# Fitting an antibody to the tryptophans of a chitin-binding domain

An exposed tryptophan offers a binder a broad, mostly nonpolar ring to cover. The site on this target, a chitin-binding type-3 domain-containing protein from an unclassified Streptomyces, mixes such rings with charged side chains and bare backbone. The chemical problem was to cover the rings while accommodating their polar neighbors.

All structures and effects here came from a prediction model, and real binding may differ.

The target sequence: MAQSDWDFAKYSVKFAGVTPPTGTPTPTPTPTPTSCKPAWNSSTAYTGGTEVSYEQHNWKAKWWTQNEVPGASTWGPWQDEGAC

The starting antibody Fv: VH: DVQLQESGPSLVKPSQTLSLTCSVTGDSVTRIPSSWIRKFPGNRLEYMGYVNSQGIPFYNPSLKSRISITRDTSKNQYYLDLNSVTTEDTATYYCANIMAEYWGQGTLVTVSA VL: DIVLTQSPATLSVTPGNSVSLSCRASQSIGDNLHWYQQKSHESPRLLIKAASERASGIPSRFSGSGSGTDFTLSINSVETEDFGMYFCQQFMFKFFTFGGGTKLEIK

Co-folded model of the target and the binder:
């Protein structure tokens, strides 16, 4: 799966205007950015498992929901999936 | 931690209304969406209905004309009313949160003349 | 309404052996399925969340797999405390439903 898609040996960063050091530096891995899902809408019914964005976070519905704001309650239908 | 506990009658006559209470401790009923689930003789479970985080109830269609789930935020309780019971409503009744991660201990209700 | 069909209805097993319990949904529910265990005279206990995530405190001999319409609960090396009823439940759609259950009993 994607966790093994990056390879330090393949990804080298060269600095402009300098002689490369002895030996090729291993690049620091670049985190994969998380894109925002389609925006939450108060009138849309969402089946469990649907992902939306709200206030710069992605959220996944833990069960069927309509008109329940993501993050309004820790017991609510939306699981925070992190910033996007 | 959150605890749920059912209370109410253990015997109800046919045609009457079965009324049960779920007492909640450890958090508020305004934050905990709650549900009622029952287990029939023969080990079949039925999800009867739930109240979502906005206080909107959703009822199993097989029960929709007979069931009411309400809450009292001042007492921190949820209620089940099941109208016009028959002997087929004999079951152990549980309250649980909407995802059924926490369950009360259950209360057996027998419907008998 | 979503129908969850559990099979077999009864499963007899000698402790130490492994078993698989089936839950089949009448339409796709993604991974929106929980598994519960209920022993005699106890409330149901959540075993597996979202098809495959073990609930807190559940032994590693329990595992769940599947998505869409076909789901499996596996119990490796069944122990005597594992006998009882097992139920699946879906939360994908507006009206939540349980499967009919599988009774796991000693052979």
């Amino acid at each position: 799966m994607a966790q093994s898609d990056w390879d330090f040996a393949k990804y080298s960063v060269k600095f402009a205007g300098v002689t490369p050091p002895t030996g090729t530096p291993t690049p620091t891995p670049t985190p994969t950015p998380t894109s925002c899902k389609p925006a939450w809408n108060s009138s849309t019914a969402y089946t469990g498992g649907t992902e939306v964005s709200y206030e710069q976070h992605n959220w996944k519905a833990k069960w069927w929901t309509q008109n329940e704001v993501p993050g309004a309650s820790t017991w609510g239908p939306w699981q925070d999936e992190g910033a996007c | 931690d959150v605890q749920l506990q059912e209370s109410g009658p253990s015997l109800v006559k046919p045609s009457q209304t079965l009324s049960l209470t779920c007492s909640v401790t450890g958090d508020s009923v305004t934050r905990i969406p709650s549900s009622w689930i029952r287990k029939f003789p023969g080990n079949r479970l039925e999800y009867m209905g739930y109240v979502n985080s906005q206080g909107i109830p959703f009822y199993n269609p097989s029960l929709k004309s007979r069931i009411s789930i309400t809450r009292d935020t001042s007492k921190n309780q949820y209620y089940l009313d099941l109208n016009s019971v028959t002997t087929e409503d004999t079951a152990t009744y549980y309250c649980a949160n909407i995802m059924a991660e926490y369950w009360g201990q259950g209360t057996l209700v027998t419907v008998s003349a | 309404d979503i129908v969850l069909t559990q099979s077999p209805a009864t499963l007899s097993v000698t402790p130490g052996n492994s078993v698989s319990l089936s839950c089949r949904a009448s339409q796709s529910i993604g991974d929106n399925l929980h598994w519960y265990q209920q022993k005699s005279h106890e409330s149901p206990r959540l075993l597996i969340k979202a098809a495959s995530e073990r609930a807190s405190g559940i032994p590693s001999r329990f595992s769940g797999s599947g998505s869409g319409t076909d789901f499996t609960l596996s119990i490796n090396s069944v122990e005597t405390e594992d006998f009882g009823m097992y139920f699946c439940q879906q939360f994908m759609f507006k009206f939540f439903t349980f499967g009919g259950g599988t009774k796991l009993e000693i052979k």

Numbering is sequential along each chain. Binder residues are marked heavy or light, and each mutant was compared with the reference, the best design up to that point.

## 1. Light 32 and 94

Glutamate in place of light Asn32, with tryptophan in place of light Lys94, weakened predicted affinity. Asn32 had hydrogen-bonded to the backbone of target Gly48 and Gly49, whereas glutamate, which has no side-chain donor, merely rested against Gly48. Trp94 lay on target Trp64, as lysine had. Either substitution could have been responsible.

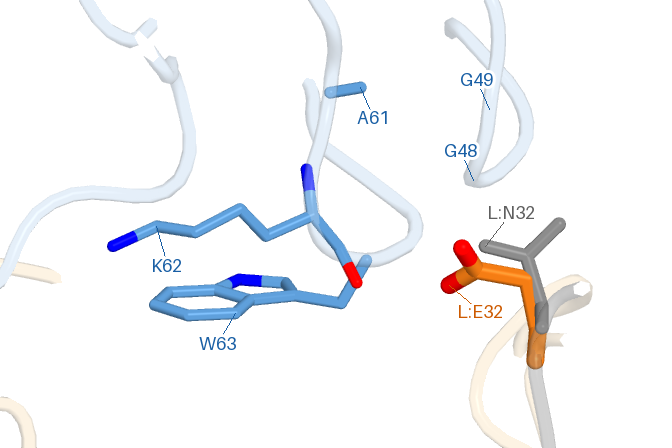
Glutamate in place of light Asn32 near target Gly48, Gly49 and Lys62, with the old side chain gray, the new one orange and target residues blue. Each close-up shows one of several predicted models, with close polar atoms joined by dashes; the discussion ignores those that don't recur across predictions.

## 2. Heavy 54 and 58, light 92

The mutant with glycine in place of heavy Gln54, leucine in place of heavy Phe58 and isoleucine in place of light Met92 was predicted to bind more weakly than the reference. Gly54 still bonded to target Asn67, and Leu58 still met target Trp64. Position 92, however, lost its packing on target Thr47 and its backbone bond to Gly48. The whole pose shifted, pulling heavy Asp27 and Pro33 off target Trp75.

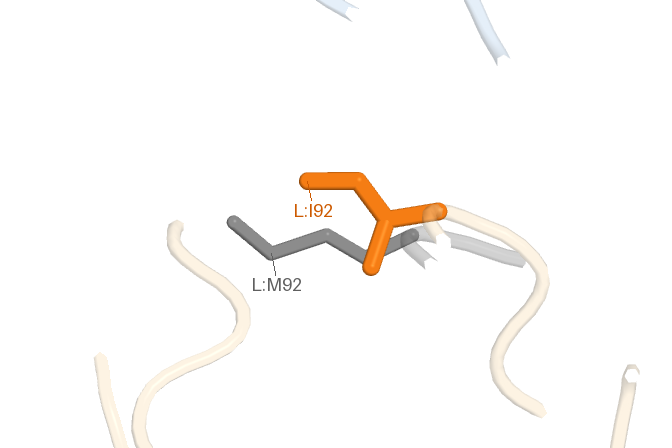
Isoleucine in place of light Met92, with the old binder overlaid on the new pose and no target residue near enough to draw.

## 3. Heavy 58 and 98

When tyrosine went in place of heavy Phe58 and valine in place of heavy Ile98, the model expected tighter binding. Position 58 still packed against target Trp64 and position 98 against target Trp63, so the contacts did not explain the gain. This mutant became the reference.

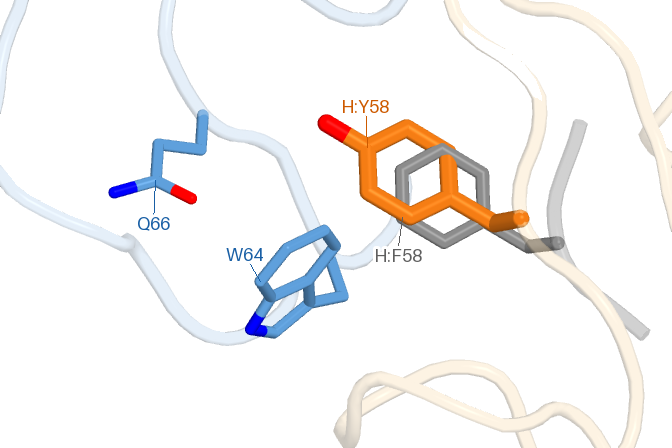
Tyrosine in place of heavy Phe58, beside target Trp64 and Gln66.

## 4. Heavy 54 and 102, light 92

Asparagine in place of heavy Gln54, phenylalanine in place of heavy Tyr102 and aspartate in place of light Met92 brought no real change in computed affinity. Asn54 bonded to the backbone of target Asn67, which glutamine had only grazed in the reference, and Phe102 stayed on target Trp75. Asp92 kept touching target Thr47 but lost the backbone bond to Gly48. Gains and losses may have canceled, and the reference stood.

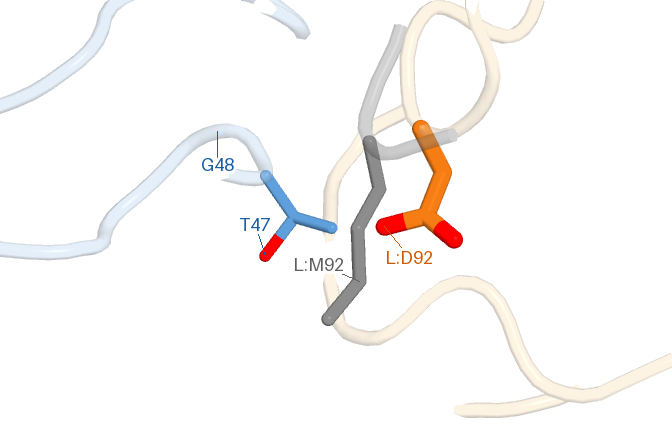
Aspartate in place of light Met92, near target Thr47 and Gly48.

## 5. Heavy 52, light 92

Next came lysine in place of heavy Asn52 and tyrosine in place of light Met92. Together they hurt predicted binding. Tyr92 kept methionine's contacts, while Lys52 added a salt bridge to target Glu68 and a bond to the backbone of Gln66. Neighboring heavy Ser53 lost its hydrogen bonds to Glu68, so the new charge pair may have come at the expense of existing bonds.

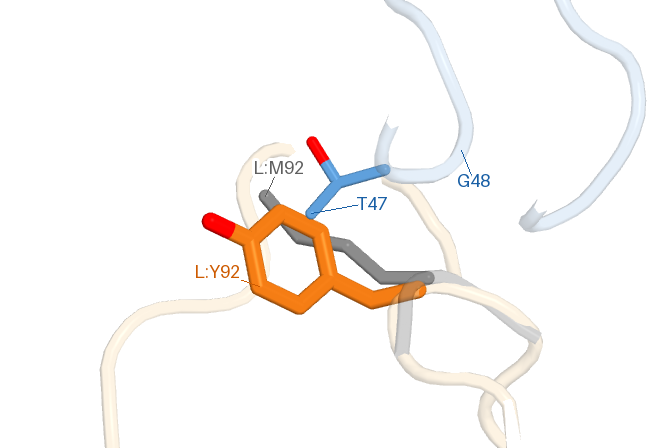
Tyrosine in place of light Met92, near target Thr47 and Gly48.

## 6. Heavy 32, light 93 and 94

Given leucine in place of heavy Ile32, tyrosine in place of light Phe93 and histidine in place of light Lys94, the model expected diminished binding. They kept their respective target partners, Trp75, Thr47 and Trp64. Heavy Asn97 slipped off Trp75, but the contacts singled out no culprit.

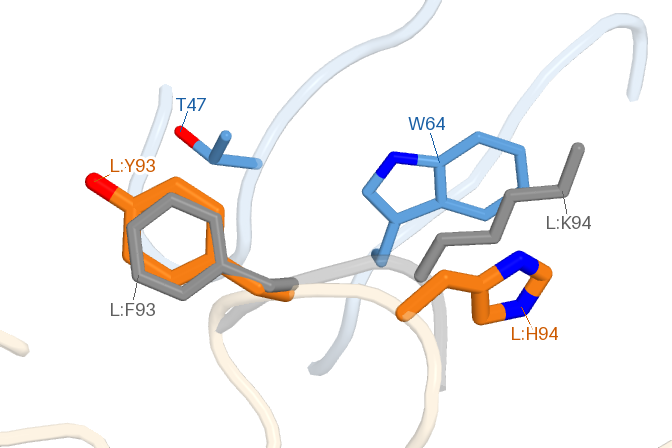
Tyrosine in place of light Phe93 and histidine in place of light Lys94, with target Thr47 and Trp64.

## 7. Heavy 53 and 99, light 32

Threonine in place of heavy Ser53, glutamate in place of heavy Met99 and valine in place of light Asn32 improved predicted affinity, giving a new reference. Thr53 kept serine's bonds to target Glu68 and added packing. Glu99 stayed against target Trp63 while forming a salt bridge with Lys62. Val32 touched target Gly48 without asparagine's hydrogen bonds, so those bonds were apparently dispensable.

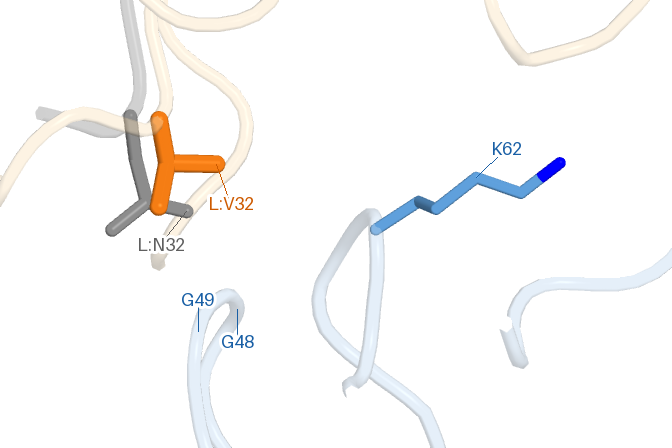
Valine in place of light Asn32, near target Gly48, Gly49 and Lys62.

## 8. Heavy 53

With serine back in place of heavy Thr53, the mutant was modeled as about the equal of the reference. Serine made the same contacts with target Glu68, suggesting that the hydroxyl sufficed and that the previous gain came from heavy Glu99, light Val32 or both. Threonine stayed.

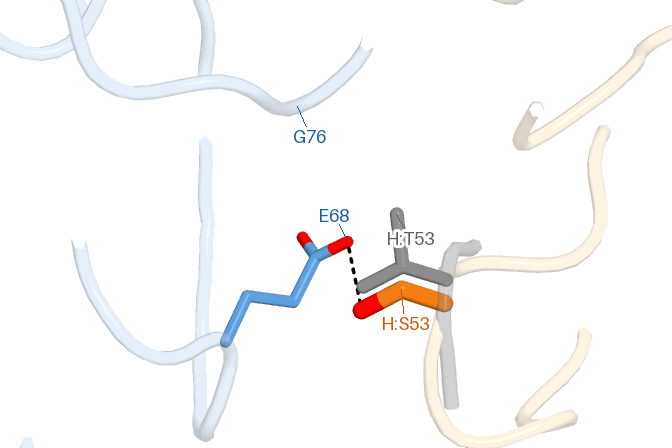
Serine in place of heavy Thr53, with target Glu68 and Gly76.

## 9. Heavy 57, light 92 and 94

With alanine in place of heavy Pro57, alanine in place of light Met92 and methionine in place of light Lys94, predicted binding held steady. Position 57 had no lasting contact either way. Ala92 gave up packing on target Thr47 and Gly48 but kept the backbone bond to Gly48. Met94 lay on target Trp64, hinting that lysine's flexible carbon chain mattered more than its charge. None was kept.

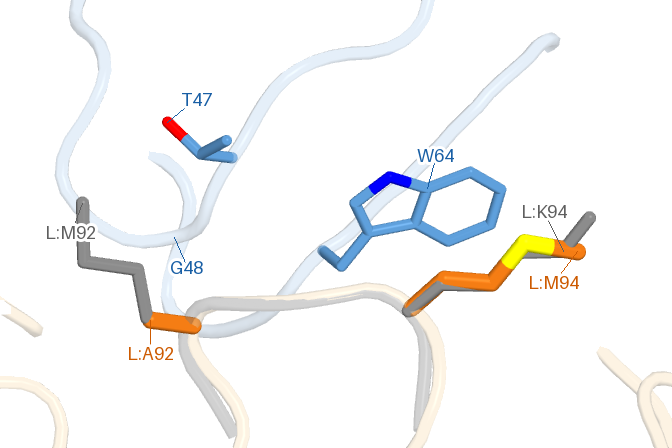
Alanine in place of light Met92 and methionine in place of light Lys94, with target Thr47, Gly48 and Trp64.

## 10. Light 31 and 94

Tyrosine in place of both light Asp31 and light Lys94 produced a loss in computed affinity. Asp31 had formed a salt bridge with target Lys60, and Tyr31 found no stable partner. Tyr94 still packed on target Trp64. The missing bridge was a plausible cause, although mutants 1 and 6 had also put a ring at light 94 and fallen short.

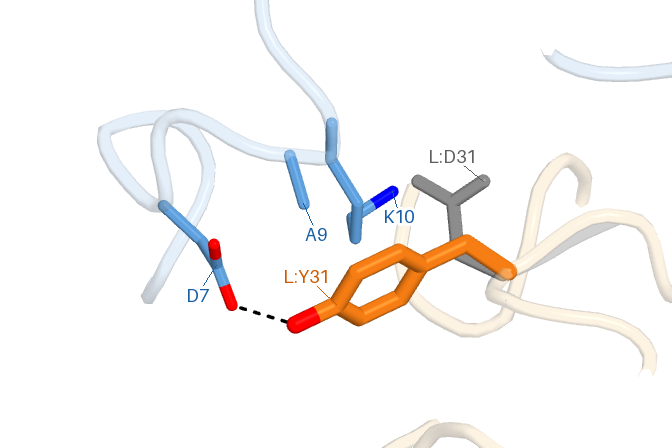
Tyrosine in place of light Asp31, with the old binder overlaid on the new pose and target Asp7, Ala9 and Lys10 drawn.

## 11. Light 96

Then came tyrosine in place of light Phe96, which hardly changed predicted binding. The ring stayed on target Trp63 and gained a hydrogen bond to the backbone of Trp64, while heavy Glu99 lost its bridge to target Lys62. One may have offset the other, and phenylalanine remained.

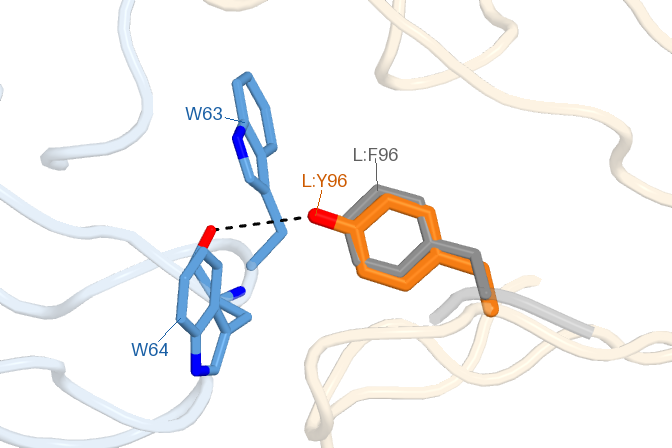
Tyrosine in place of light Phe96, beside target Trp63 and Trp64.

## 12. Heavy 52

Given glutamine in place of heavy Asn52, the model expected essentially unaltered binding. The longer amide added a hydrogen bond to target Glu68, which asparagine had simply packed against. Exposed polar groups already bond with water, which may be why this earned nothing. Asparagine stayed.

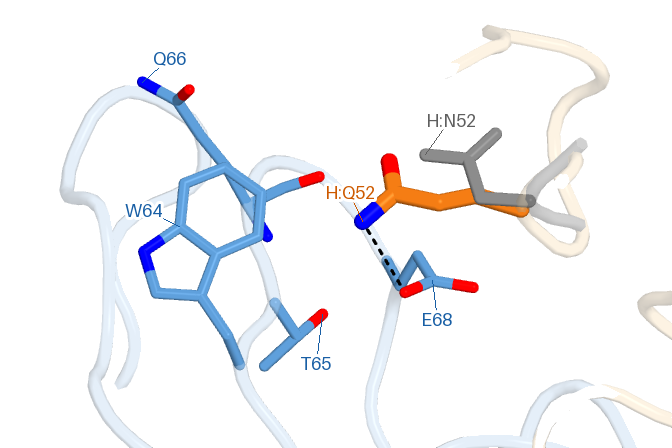
Glutamine in place of heavy Asn52, near target Trp64, Gln66 and Glu68.

## 13. Light 93

Methionine in place of light Phe93 left predicted affinity about where it was and was not adopted. Phenylalanine had packed on target Thr47, while methionine only brushed Thr47 and Trp64, so the ring probably contributed little.

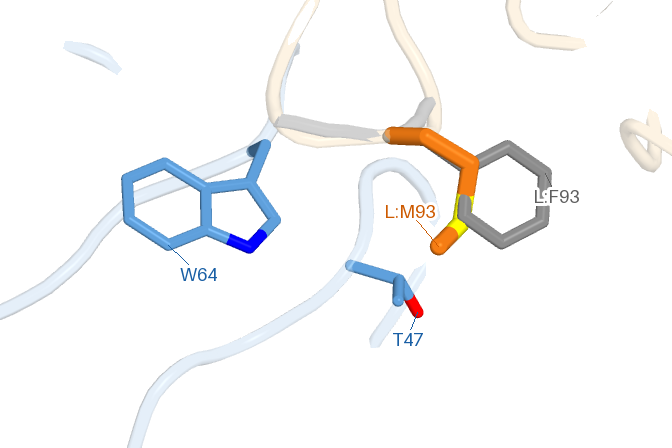
Methionine in place of light Phe93, with target Thr47 and Trp64.

## 14. Light 91

The mutant with leucine in place of light Phe91 was predicted to be a stronger binder than the reference, and replaced it. Leucine kept the packing on target Trp63 and the backbone bond to Trp64, but no longer pressed on Lys62. The smaller side chain may have eased crowding beside that lysine, the partner of heavy Glu99.

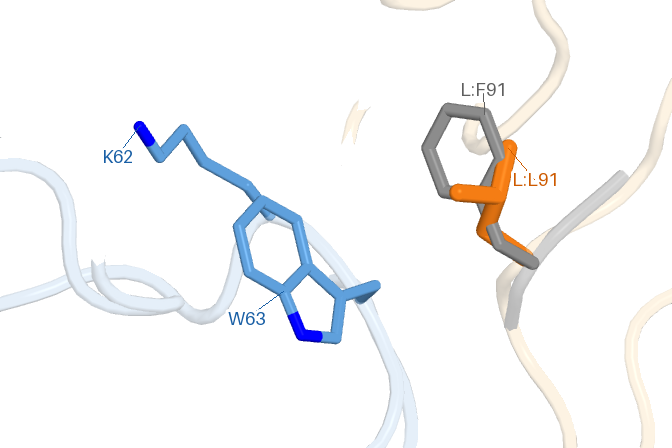
Leucine in place of light Phe91, beside target Lys62 and Trp63.

## 15. Heavy 54

When arginine went in place of heavy Gln54, expected binding stayed level. Glutamine had rested on target Asn67, whereas arginine also hydrogen-bonded to its backbone and side chain and reached Glu68. Immobilizing such a flexible side chain may have cost what those contacts earned. Glutamine was retained.

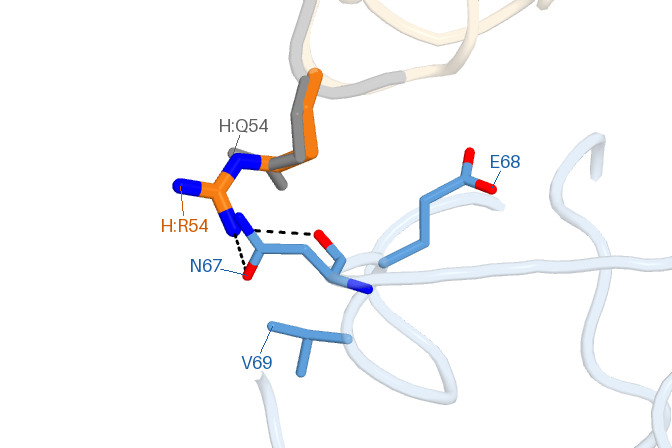
Arginine in place of heavy Gln54, near target Asn67, Glu68 and Val69.

## 16. Heavy 32 and 52

Alanine in place of heavy Ile32, with lysine in place of heavy Asn52, lowered computed affinity. Alanine still touched target Trp75, though it had less surface to offer. Lys52 again bonded to the backbone of target Gln66, this time touching Glu68 without a salt bridge. Lysine had now appeared here in two weaker mutants, but never alone.

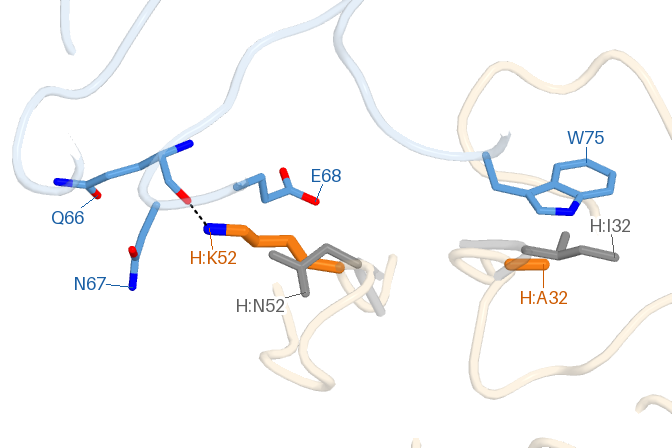
Lysine in place of heavy Asn52 and alanine in place of heavy Ile32, with the old binder overlaid on the new pose and target Gln66, Glu68 and Trp75 drawn.

## 17. Heavy 32

Consider tyrosine in place of heavy Ile32. It made little difference to predicted binding and was not kept. The ring packed on target Trp75, as isoleucine had. Heavy Glu99 again lost its bridge to target Lys62 without a net penalty, suggesting that the bridge was not essential.

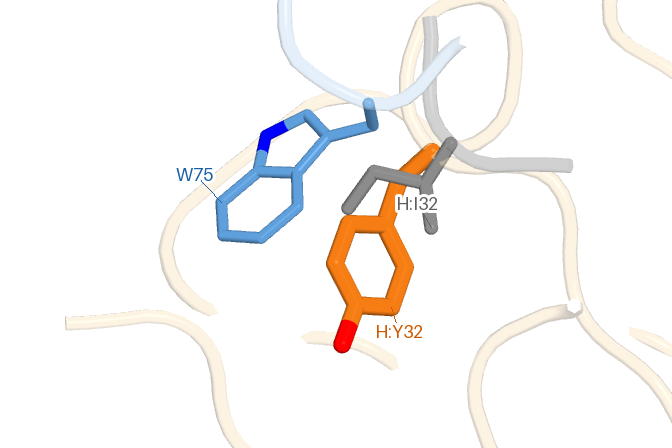
Tyrosine in place of heavy Ile32, beside target Trp75.

## 18. Heavy 31, 56 and 99

Given alanine in place of heavy Arg31, proline in place of heavy Ile56 and tyrosine in place of heavy Glu99, the model expected looser binding. Ala31 preserved the backbone bond to target Ser73, and position 56 remained without a lasting contact. Tyr99 packed on target Lys62 and Trp63 but could not form a salt bridge. Bulk beside Lys62 may have hurt, as might proline's constraint on its loop.

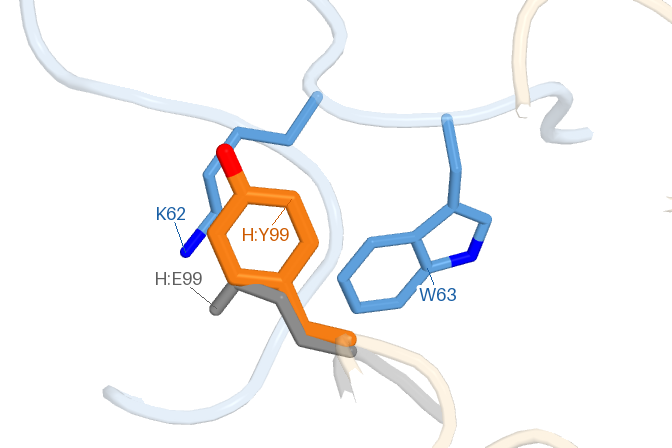
Tyrosine in place of heavy Glu99, beside target Lys62 and Trp63.

## What this target wants

The best design was mutant 14, carrying heavy Thr53, Tyr58, Val98 and Glu99 with light Val32 and Leu91. It was predicted to bind far better than the starting antibody, with a confidently modeled interface.

Its sequence: VH: DVQLQESGPSLVKPSQTLSLTCSVTGDSVTRIPSSWIRKFPGNRLEYMGYVNTQGIPYYNPSLKSRISITRDTSKNQYYLDLNSVTTEDTATYYCANVEAEYWGQGTLVTVSA VL: DIVLTQSPATLSVTPGNSVSLSCRASQSIGDVLHWYQQKSHESPRLLIKAASERASGIPSRFSGSGSGTDFTLSINSVETEDFGMYFCQQLMFKFFTFGGGTKLEIK

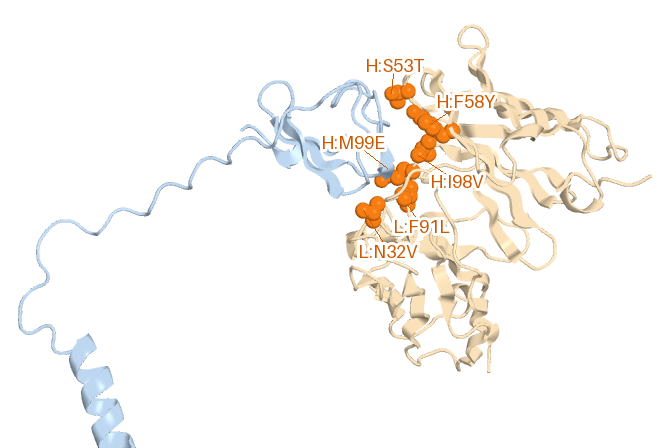
The final complex, with the target pale blue, the binder pale orange and side chains that differ from the start as orange spheres.

The predictions favored largely nonpolar cover for the target's tryptophans. Trp63 took heavy Val98 and light Leu91 and Phe96, with leucine over phenylalanine at light 91 the only gain traced to a single substitution. Trp64 took a ring at heavy 58 and a flexible chain at light 94. Trp75 took heavy Val2, Pro33, Tyr102 and isoleucine or tyrosine at heavy 32.

Around the rings, the favored design placed acids at heavy 99 and light 31, facing target Lys62 and Lys60, and a small hydroxyl side chain at heavy 53, facing Glu68. Light Val32 sat against target Gly48, while light 91 and 92 made backbone bonds to target Trp64 and Gly48.

The predictions argued against lysine at heavy 52, rings at light 94 and tyrosine in place of either acid, though each was tested only alongside other substitutions. Extra hydrogen bonds from heavy 52, heavy 54 or light 96 brought no predicted gain on their own.